# A nanobody against a DUF2218 protein, replacement by replacement

The surface covered in this study ran across a set of β-strands, over the loops beside them and onto the edges of neighbouring helices. It mixed prolines and aromatic rings with side chains of both charges. It belonged to a DUF2218 domain-containing protein from Sedimenticola thiotaurini, and the binder was a nanobody (VHH) of 120 residues.

Target sequence: MMTVTHIATGTGDIYLKKLCHYFARQVPATYSGTKARIEFPFAPCYIDIDQRQMKISIETDNQDALTEAENRLTEQLARLTQQDASTIRWVRSEPL

Starting nanobody: QVQLQESGGGLVQPGGSLRLSCAASGSTSGISTMGWYRQDPGKGRELVALIALKGLPFYAGSVKGRFTISRDNAKNTVYLEMSSLKPEDTAVYYCNARALIGPFPAERFWGQGTQVTVSS

Co-folded model of the target and the binder:
């Protein structure tokens, strides 16, 4: 099962670095260029940015783990982007 | 190669407590995450709890508030303290370790399992 959010932003590079710095206190987190990887205990989280958006994706077999990741990331994203948490939307999908 | 040895399973009454232990041995230097899965007969393994090297835990919703995971990195050992046990917690509990080796893929290692039975 996979979950993805897209955040419209021109400052994705700043947000990517700040997210990695925050989570690196607790888990391995690395970034290079337009990509980052955060190693949550239950699954890796991938961040990809371009000039107009930041994409964050997680894939795991556990629904509670997806919910936990979505909640933790939403809290930090809302803080970083100064958006209301309710405006950050995650889309879940199952591979066929 | 990593070997995992579980201990601490058994029979307990509803509302009771158990403590599971899992010691890792072998090539343990790359282990980043340890934890516990459980399996009922005829079902897949269900994630119970995980803990990262620096101590960040994760709990499945069905056990959150009742189970506590911890690790002793010096002993390469993970513990699961289970309290307020319910009949639905009855399962074989498997220790799991995840190693980050090079860029990809991460390897996962499994113990042989320990039975936990919650029954009157």
């Amino acid at each position: 099962m996979m979950t993805v959010t897209h955040i419209a932003t021109g400052t994705g590079d700043i947000y990517l670095k700040k997210l990695c710095h925050y989570f690196a206190r607790q888990v391995p987190a690395t970034y290079s260029g337009t990509k980052a990887r955060i190693e949550f205990p239950f699954a890796p989280c991938y961040i990809d940015i371009d000039q107009r958006q930041m994409k964050i994706s997680i894939e795991t077999d556990n629904q509670d783990a997806l919910t936990e990741a979505e909640n933790r990331l939403t809290e930090q994203l809302a803080r970083l982007t100064q958006q209301d948490a309710s405006t950050i939307r995650w889309v879940r999908s199952e591979p066929l | 190669q990593v070997q995992l040895q579980e201990s601490g399973g058994g029979l307990v009454q509803p509302g009771g407590s158990l403590r599971l232990s899992c010691a890792a041995s072998g090539s343990t230097s790359g282990i980043s995450t340890m934890g516990w899965y459980r399996q009922d007969p005829g079902k897949g393994r269900e994630l119970v709890a995980l803990i990262a090297l620096k101590g960040l835990p994760f709990y499945a919703g069905s056990v959150k508030g009742r189970f506590t995971i911890s690790r002793d990195n010096a002993k390469n050992t993970v513990y699961l303290e289970m309290s307020s046990l319910k009949p639905e917690d009855t399962a074989v509990y498997y220790c799991n370790a995840r190693a980050l080796i090079g860029p990809f893929p991460a390897e996962r290692f499994w113990g042989q399992g320990t039975q936990v039975t919650v029954s009157s």

Every structure here was computed, and every statement about binding rests on a prediction for the modelled interface, with nothing measured. Residues are numbered sequentially along each chain, without an antibody numbering scheme. Each mutant was built on the best design so far, called the parent, and compared with it. The first parent was the starting nanobody, which could not be placed on the target with confidence.

## A52→D and L56→A

Binding by the mutant carrying A52→D and L56→A was predicted to trail that of the parent. These CDR2 replacements added a negative charge and shortened a hydrophobic side chain. Neither design had a reliable pose, so there were no contacts to explain the result. The starting nanobody remained the parent.

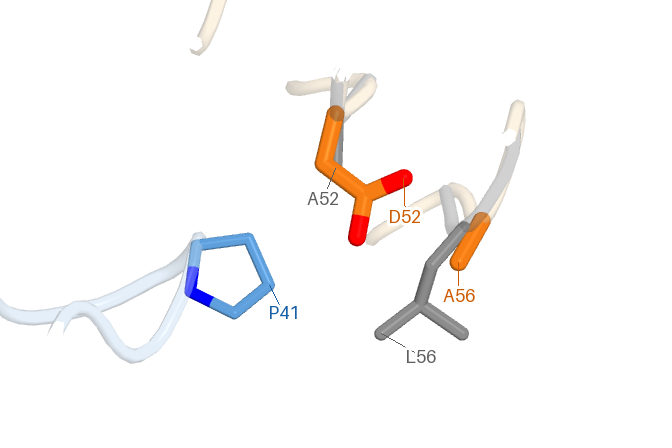
A52→D and L56→A near target P41, with the old binder laid onto the new pose, old side chains in gray, new ones in orange and target residues in blue. Only one of the repeated predictions is pictured each time, with dashes for its possible hydrogen bonds; the text counts only contacts that most of the models share.

## L50→V and P103→L

In the mutant with L50→V and P103→L, predicted recognition of the target was better. A credible pose emerged, with the binder's V50 in CDR2 resting on target P41, and its L103 in CDR3 lying against target T30, S32 and A36. Exchanging proline for leucine frees the backbone and gives it an NH group, which may have helped the loop settle on the strands. The credit could not be divided between the replacements, and both were kept.

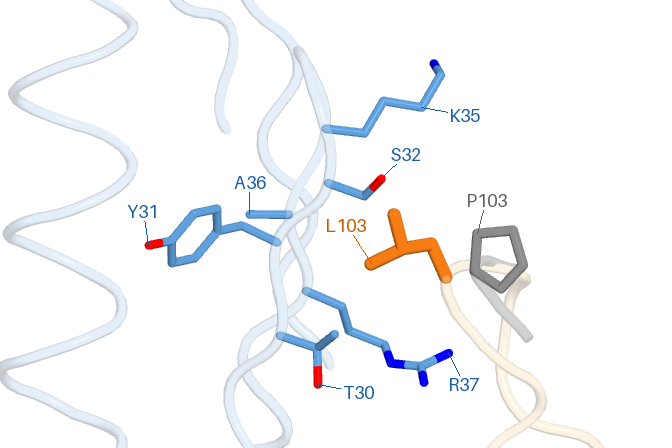
P103→L beside target T30, Y31, S32, K35, A36 and R37, with the old binder laid onto the new pose.

## P57→A

With P57→A engineered into the binder, the target was expected to find it a tighter partner. Neither proline nor alanine at this CDR2 position touched the target consistently, so contacts did not explain the gain. Removing the ring's backbone constraint may have let the neighbouring residues sit more comfortably. A57 was carried forward.

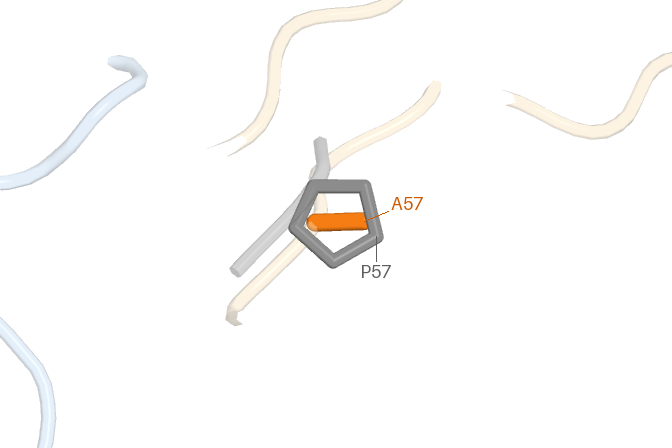
P57→A, with no target residue close enough to be drawn.

## L53→P

Predicted binding by the L53→P mutant surpassed that of the parent. The leucine in CDR2 had made no lasting contact, whereas the proline packed against P28 in a target loop. Proline offers a compact nonpolar face and also restricts its own backbone, and either property could have helped. This mutant became the parent.

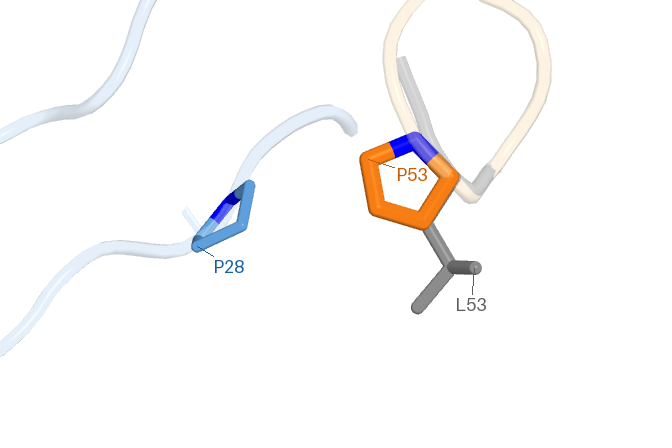
L53→P beside target P28.

## R98→K and L103→N

When R98→K and L103→N were combined in CDR3, modelled recognition was poorer. The binder's R98 had formed a salt bridge with target E39, hydrogen-bonded to the backbone of F40 and P41, and leaned on P41. Lysine kept the salt bridge and packed on E39 but lost the rest, consistent with its lacking arginine's broad array of hydrogen-bond donors.

The binder's L103 had covered target T30, S32, K35, A36 and R37, while asparagine only grazed R37. The backbone hydrogen bond from binder G102 to R37 also disappeared. Either replacement could have caused the decline, and neither was kept.

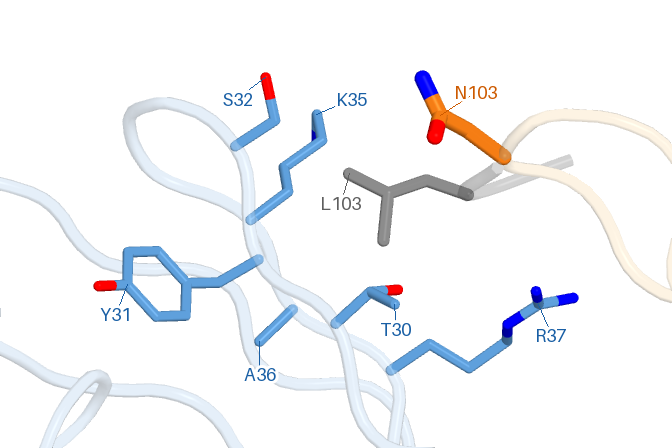
L103→N beside target T30, Y31, S32, K35, A36 and R37.

## L56→I

Given L56→I, the binder was predicted to be a looser partner for the target. Leucine had packed on target P41, but isoleucine merely brushed Q26 and P41. The binder's R98 also lost its packing on P41, although framework L47 gained contact with target N62. Because the two side chains are isomers, shape was the likely issue: isoleucine branches nearer the backbone and presents its bulk differently. L56 stayed.

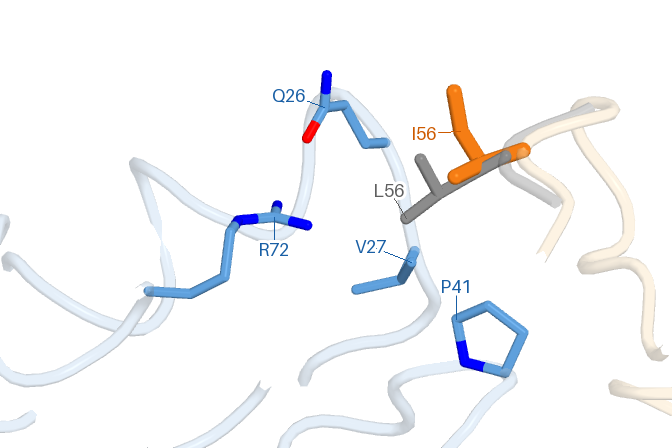
L56→I among target Q26, V27, P41 and R72.

## S32→T and L56→F

Computed binding by the S32→T and L56→F mutant fell below the parent's. In CDR1, serine had only skimmed target P28 and E39, and threonine now packed on P28. The phenylalanine retained leucine's contact with P41 and reached F42 and R72 as well.

The losses came in CDR3, where R98 no longer packed on target P41, L100 left P28, and G102 lost its backbone hydrogen bond to R37. The added bulk may have gained local contacts by displacing a more useful loop. The parent was retained.

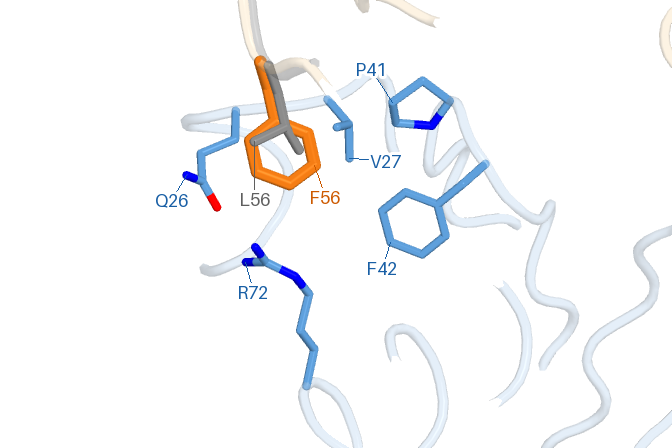
L56→F among target Q26, V27, P41, F42 and R72.

## L56→K

In the L56→K mutant, predicted recognition was far poorer. Leucine's packing on target P41 vanished, and the lysine's positive charge lay close to target R72. As with isoleucine, binder R98 lost its packing on P41 and L47 met N62. Repulsion on top of lost packing would explain why this decline was the larger. The replacement was discarded.

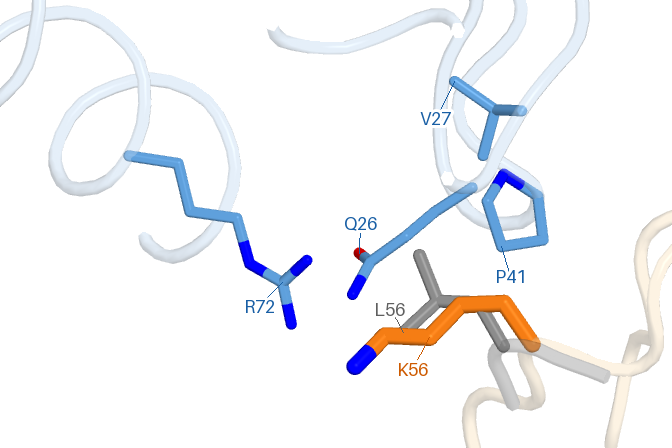
L56→K among target Q26, V27, P41 and R72.

## S32→A and P105→G

Once S32→A and P105→G were introduced, the target was expected to hold the binder more tightly. Alanine at binder position 32 touched target P28 and E39 as lightly as serine had. In CDR3, P105 had only grazed target Y46, whereas glycine made a backbone hydrogen bond to R37, plausibly helped by its greater freedom to turn.

The binder's R98 also rearranged. It gave up its contacts with target F40 and P41, packed on E39 and P44, and hydrogen-bonded to Y46. The visible changes centred on CDR3, but neither replacement was tested alone. Both entered the parent.

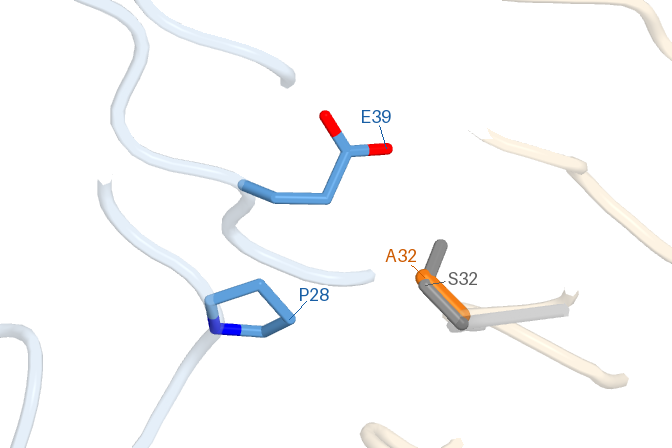
S32→A beside target P28 and E39.

## L100→W and L103→W

Binding by the mutant with L100→W and L103→W was predicted to lag far behind the parent's. The binder's L100 had lain across target P28, R37 and E39, and tryptophan exchanged E39 for T30. L103 had packed on T30 and made backbone hydrogen bonds to T30 and R37. Its successor packed on T30 and Y31 without those bonds.

Binder F104 lost target Y31, and R98 gave up its packing on E39 and its bond to Y46, returning to the backbone of F40 and P41. The large rings probably kept CDR3 from lying close against the strands. Both leucines stayed.

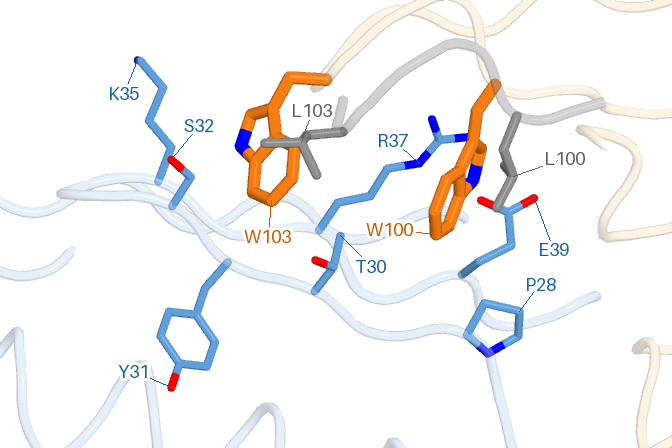
L100→W and L103→W among target P28, T30, Y31, S32, K35, R37 and E39.

## T33→V and V50→L

With T33→V and V50→L, modelled recognition of the target was poorer. Valine at CDR1 position 33 packed on target P41 as threonine had. Restoring leucine at position 50 preserved contact with P41 but lost the F42 contact that valine had by then acquired.

Binder K54 slipped off target Q26, and R98 traded its packing on E39 and P44 for the F40 and P41 backbone, coming near the like-charged R37. Valine seemed the better fit at position 50, although the loss of threonine's hydroxyl could also have mattered. The parent stood.

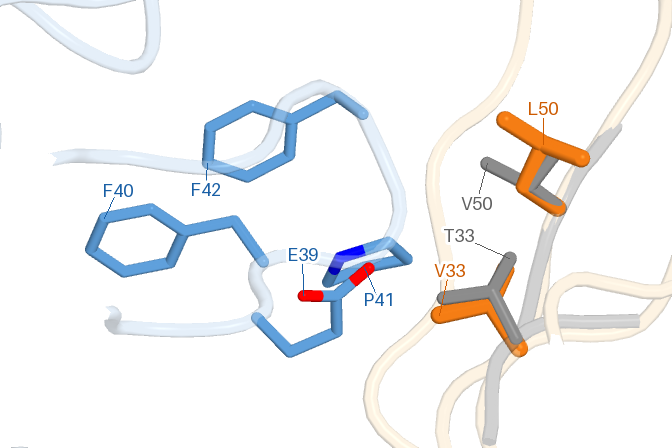
T33→V and V50→L beside target E39, F40, P41 and F42.

## A52→Y and F58→V

With A52→Y and F58→V built in, the binder was predicted to be a much looser partner. In the parent, A52 sat against target P41, while F58 spread over F42 and the helical residues D64, A65 and E68. The mutant had no trustworthy pose. Crowding at position 52 and the loss of a broad aromatic surface at 58 were both plausible causes. Neither replacement was kept.

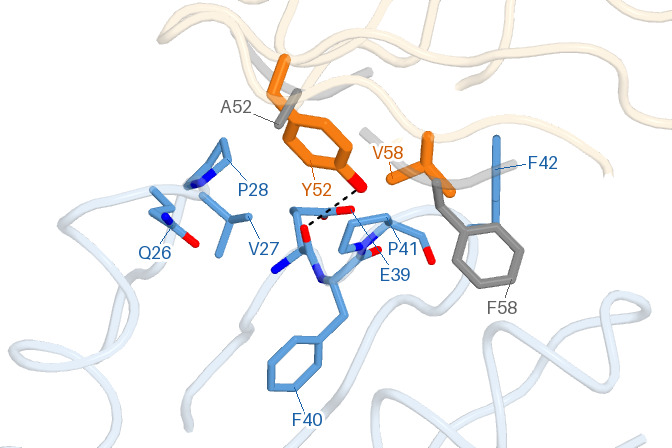
A52→Y and F58→V with target Q26, V27, P28, E39, F40, P41 and F42.

## L103→K

Predicted binding by the L103→K mutant resembled that of the parent. Lysine kept the backbone hydrogen bond to target R37 and packed on S32, while leucine's contacts with T30 were lost, as was binder K54's packing on Q26. Backbone bonding and lysine's long aliphatic stem may have been enough here, in contrast to position 56. With no clear gain, L103 remained.

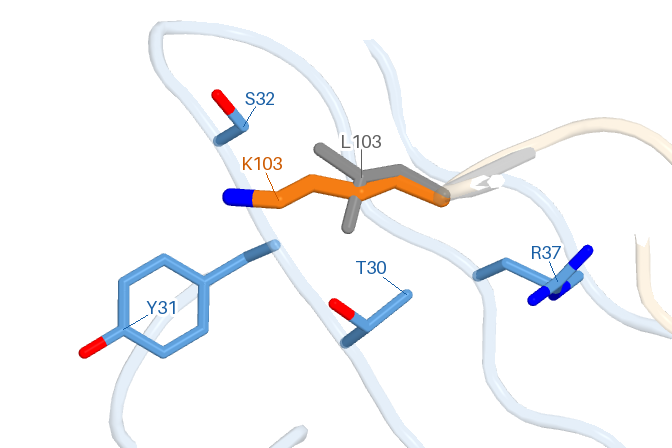
L103→K beside target T30, Y31, S32 and R37.

## R98→M

In the R98→M mutant, computed recognition was poorer. Arginine had packed on target E39 and P44, with a salt bridge to E39 and a hydrogen bond to Y46. Methionine, long but uncharged, made only glancing contact with E39. The binder's V50 also lost F42, and L100 and L103 lost their hold on R37. This single replacement suggested that arginine's polar head helped position the surrounding interface, and R98 was retained.

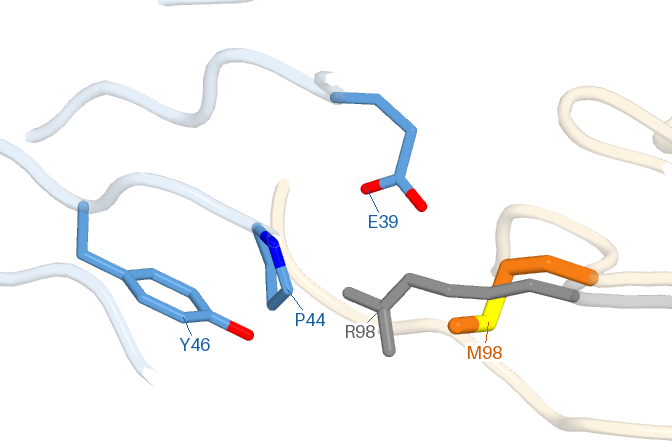
R98→M beside target E39, P44 and Y46.

## I51→L and G105→D

After I51→L and G105→D, the target was expected to find the binder a far looser partner. At CDR2 position 51, both side chains only brushed target P41. Aspartate at 105 might have been expected to pair with target R37, but it scarcely touched it, and glycine's backbone hydrogen bond was gone.

The binder's R98 lost its packing on E39 and P44 and its bond to Y46, turning to the F40 and P41 backbone near R37. This suggested that the loop depended on glycine's flexibility, though I51→L could have contributed. The parent was unchanged.

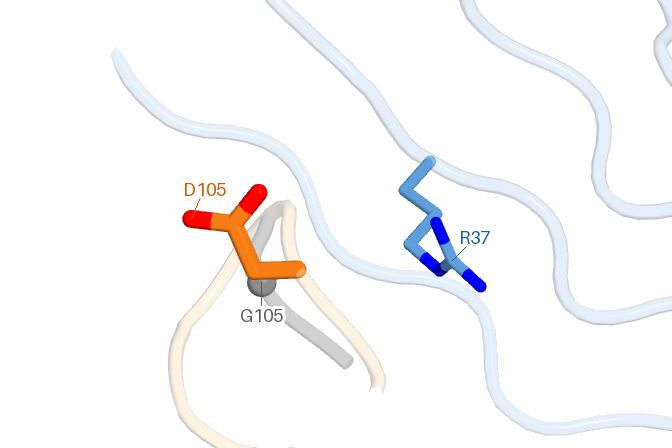
G105→D beside target R37.

## A52→I

Binding by the A52→I mutant was predicted to fall far short of the parent's. Isoleucine kept alanine's contact with target P41 and added V27. Around it, however, binder V50 lost F42, P53 lost P28, and K54 lost its hydrogen bond to the backbone of A24. New contacts from binder Y37 and R108 to target D61, the latter a salt bridge, did not compensate. The larger side chain probably wedged CDR2 away from the surface, and A52 stayed.

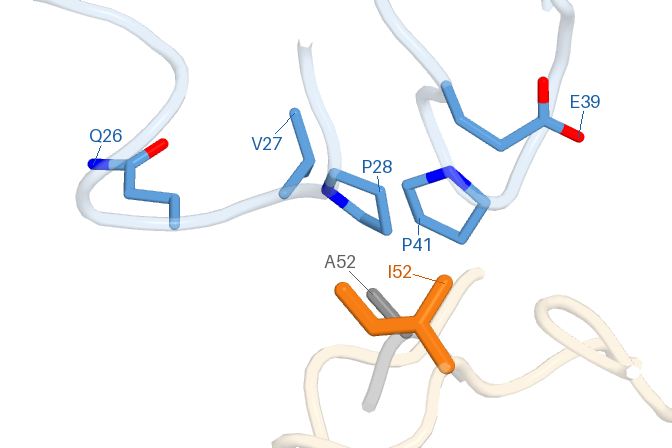
A52→I among target Q26, V27, P28, E39 and P41.

## F58→M and F104→Y

In the mutant carrying F58→M and F104→Y, predicted recognition was poorer. Methionine still covered target F42, D64 and A65 but missed E68, which phenylalanine had reached. In CDR3, F104 had lain on target Y31, S32, K35 and A36, whereas tyrosine packed on K35 and Y46. Binder L100 also lost P28. Reduced coverage at 58 or a shifted ring at 104 could have been responsible. Both phenylalanines were kept.

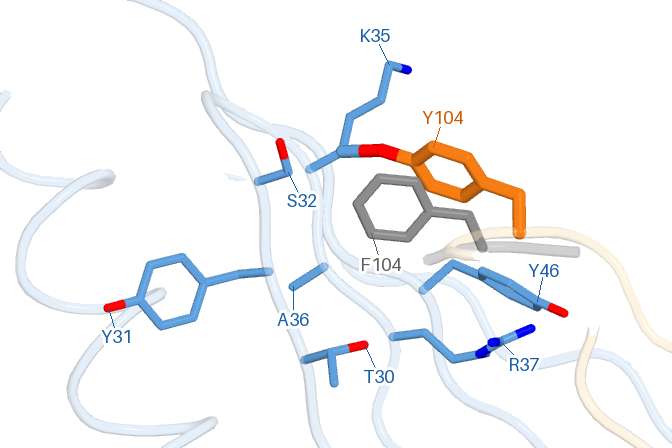
F104→Y beside target T30, Y31, S32, K35, A36, R37 and Y46.

## G102→Q and L103→H

With G102→Q and L103→H in CDR3, the modelled partnership with the target was looser. Glycine had lightly touched target R37, and leucine had packed on T30 and bonded through its backbone to T30 and R37. Neither new residue maintained any contact, suggesting that this stretch had lifted off the strands.

Binder T33 gained a hydrogen bond to target E39, but R98 again lost its E39 and P44 packing and its Y46 bond, moving toward R37 and the F40 backbone. The mutant was set aside.

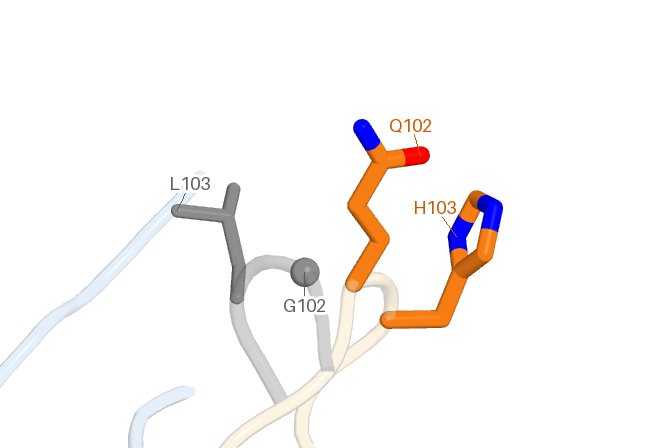
G102→Q and L103→H, with the old binder laid onto the new pose and no target residue close enough to be drawn.

## I51→V and F104→I

Binding by the I51→V and F104→I mutant was predicted to be about level with the parent's. Position 51 still only grazed target P41. Isoleucine at 104 packed on Y46 in place of phenylalanine's Y31, S32, K35 and A36, but binder L103 took over Y31 and S32. That exchange may have offset the losses: L103's backbone bond to T30 and L100's packing on P28 disappeared, and R98 came near R37. The parent was retained.

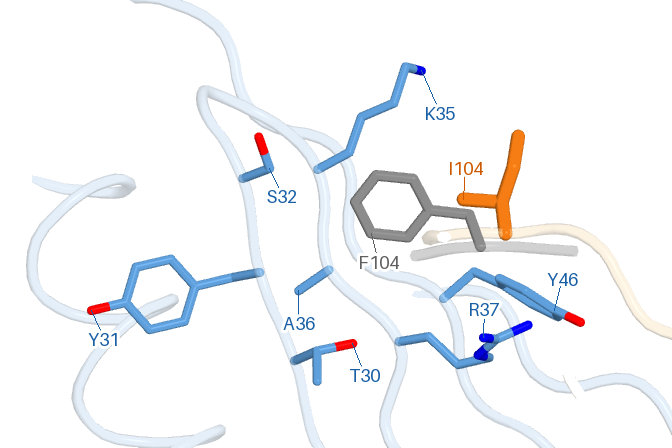
F104→I beside target T30, Y31, S32, K35, A36, R37 and Y46.

## The resulting design

The best design overall carried S32→A, L50→V, L53→P, P57→A, P103→L and P105→G. It was predicted to bind far better than the starting nanobody, and its interface was modelled with confidence.

Final nanobody: QVQLQESGGGLVQPGGSLRLSCAASGSTSGIATMGWYRQDPGKGRELVAVIAPKGLAFYAGSVKGRFTISRDNAKNTVYLEMSSLKPEDTAVYYCNARALIGLFGAERFWGQGTQVTVSS

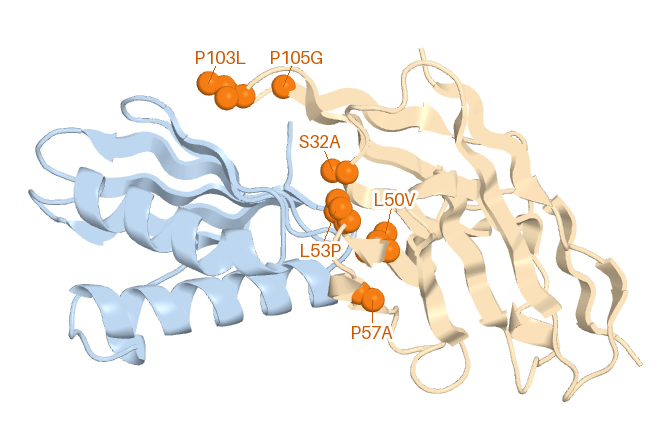
The whole final complex, with the target in pale blue, the binder in pale orange and the side chains that differ from the start as orange spheres.

## What this target wants from a binder

The predictions favored a close fit around target P41, supplied by binder T33, V50, A52 and L56. Position 52 did best small, and leucine at 56 outperformed the alternatives tried. On one side, P53 met target P28 while K54 engaged A24 and Q26. On the other, the broad ring of F58 covered F42 and the adjacent helix.

In CDR3, they favored arginine at 98, paired with target E39 and bonded to Y46, and a medium-sized hydrophobic residue at 100. The backbone of L103 and G105 lay close enough to hydrogen-bond with the target's strands, at R37 for both and T30 for L103. F104 covered the strand surface, but there was some latitude here: lysine was tolerated at 103, as was isoleucine at 104 alongside I51→V.

The predictions argued against bulk at 52, a positive charge at 56 near target R72, removal of the charge at 98, and paired tryptophans at 100 and 103. Mutants that replaced the glycine at 102 or 105 also fared worse, though each carried a second replacement. Extra contacts were generally not favored when they came at the expense of the neighbouring packing and backbone hydrogen bonds.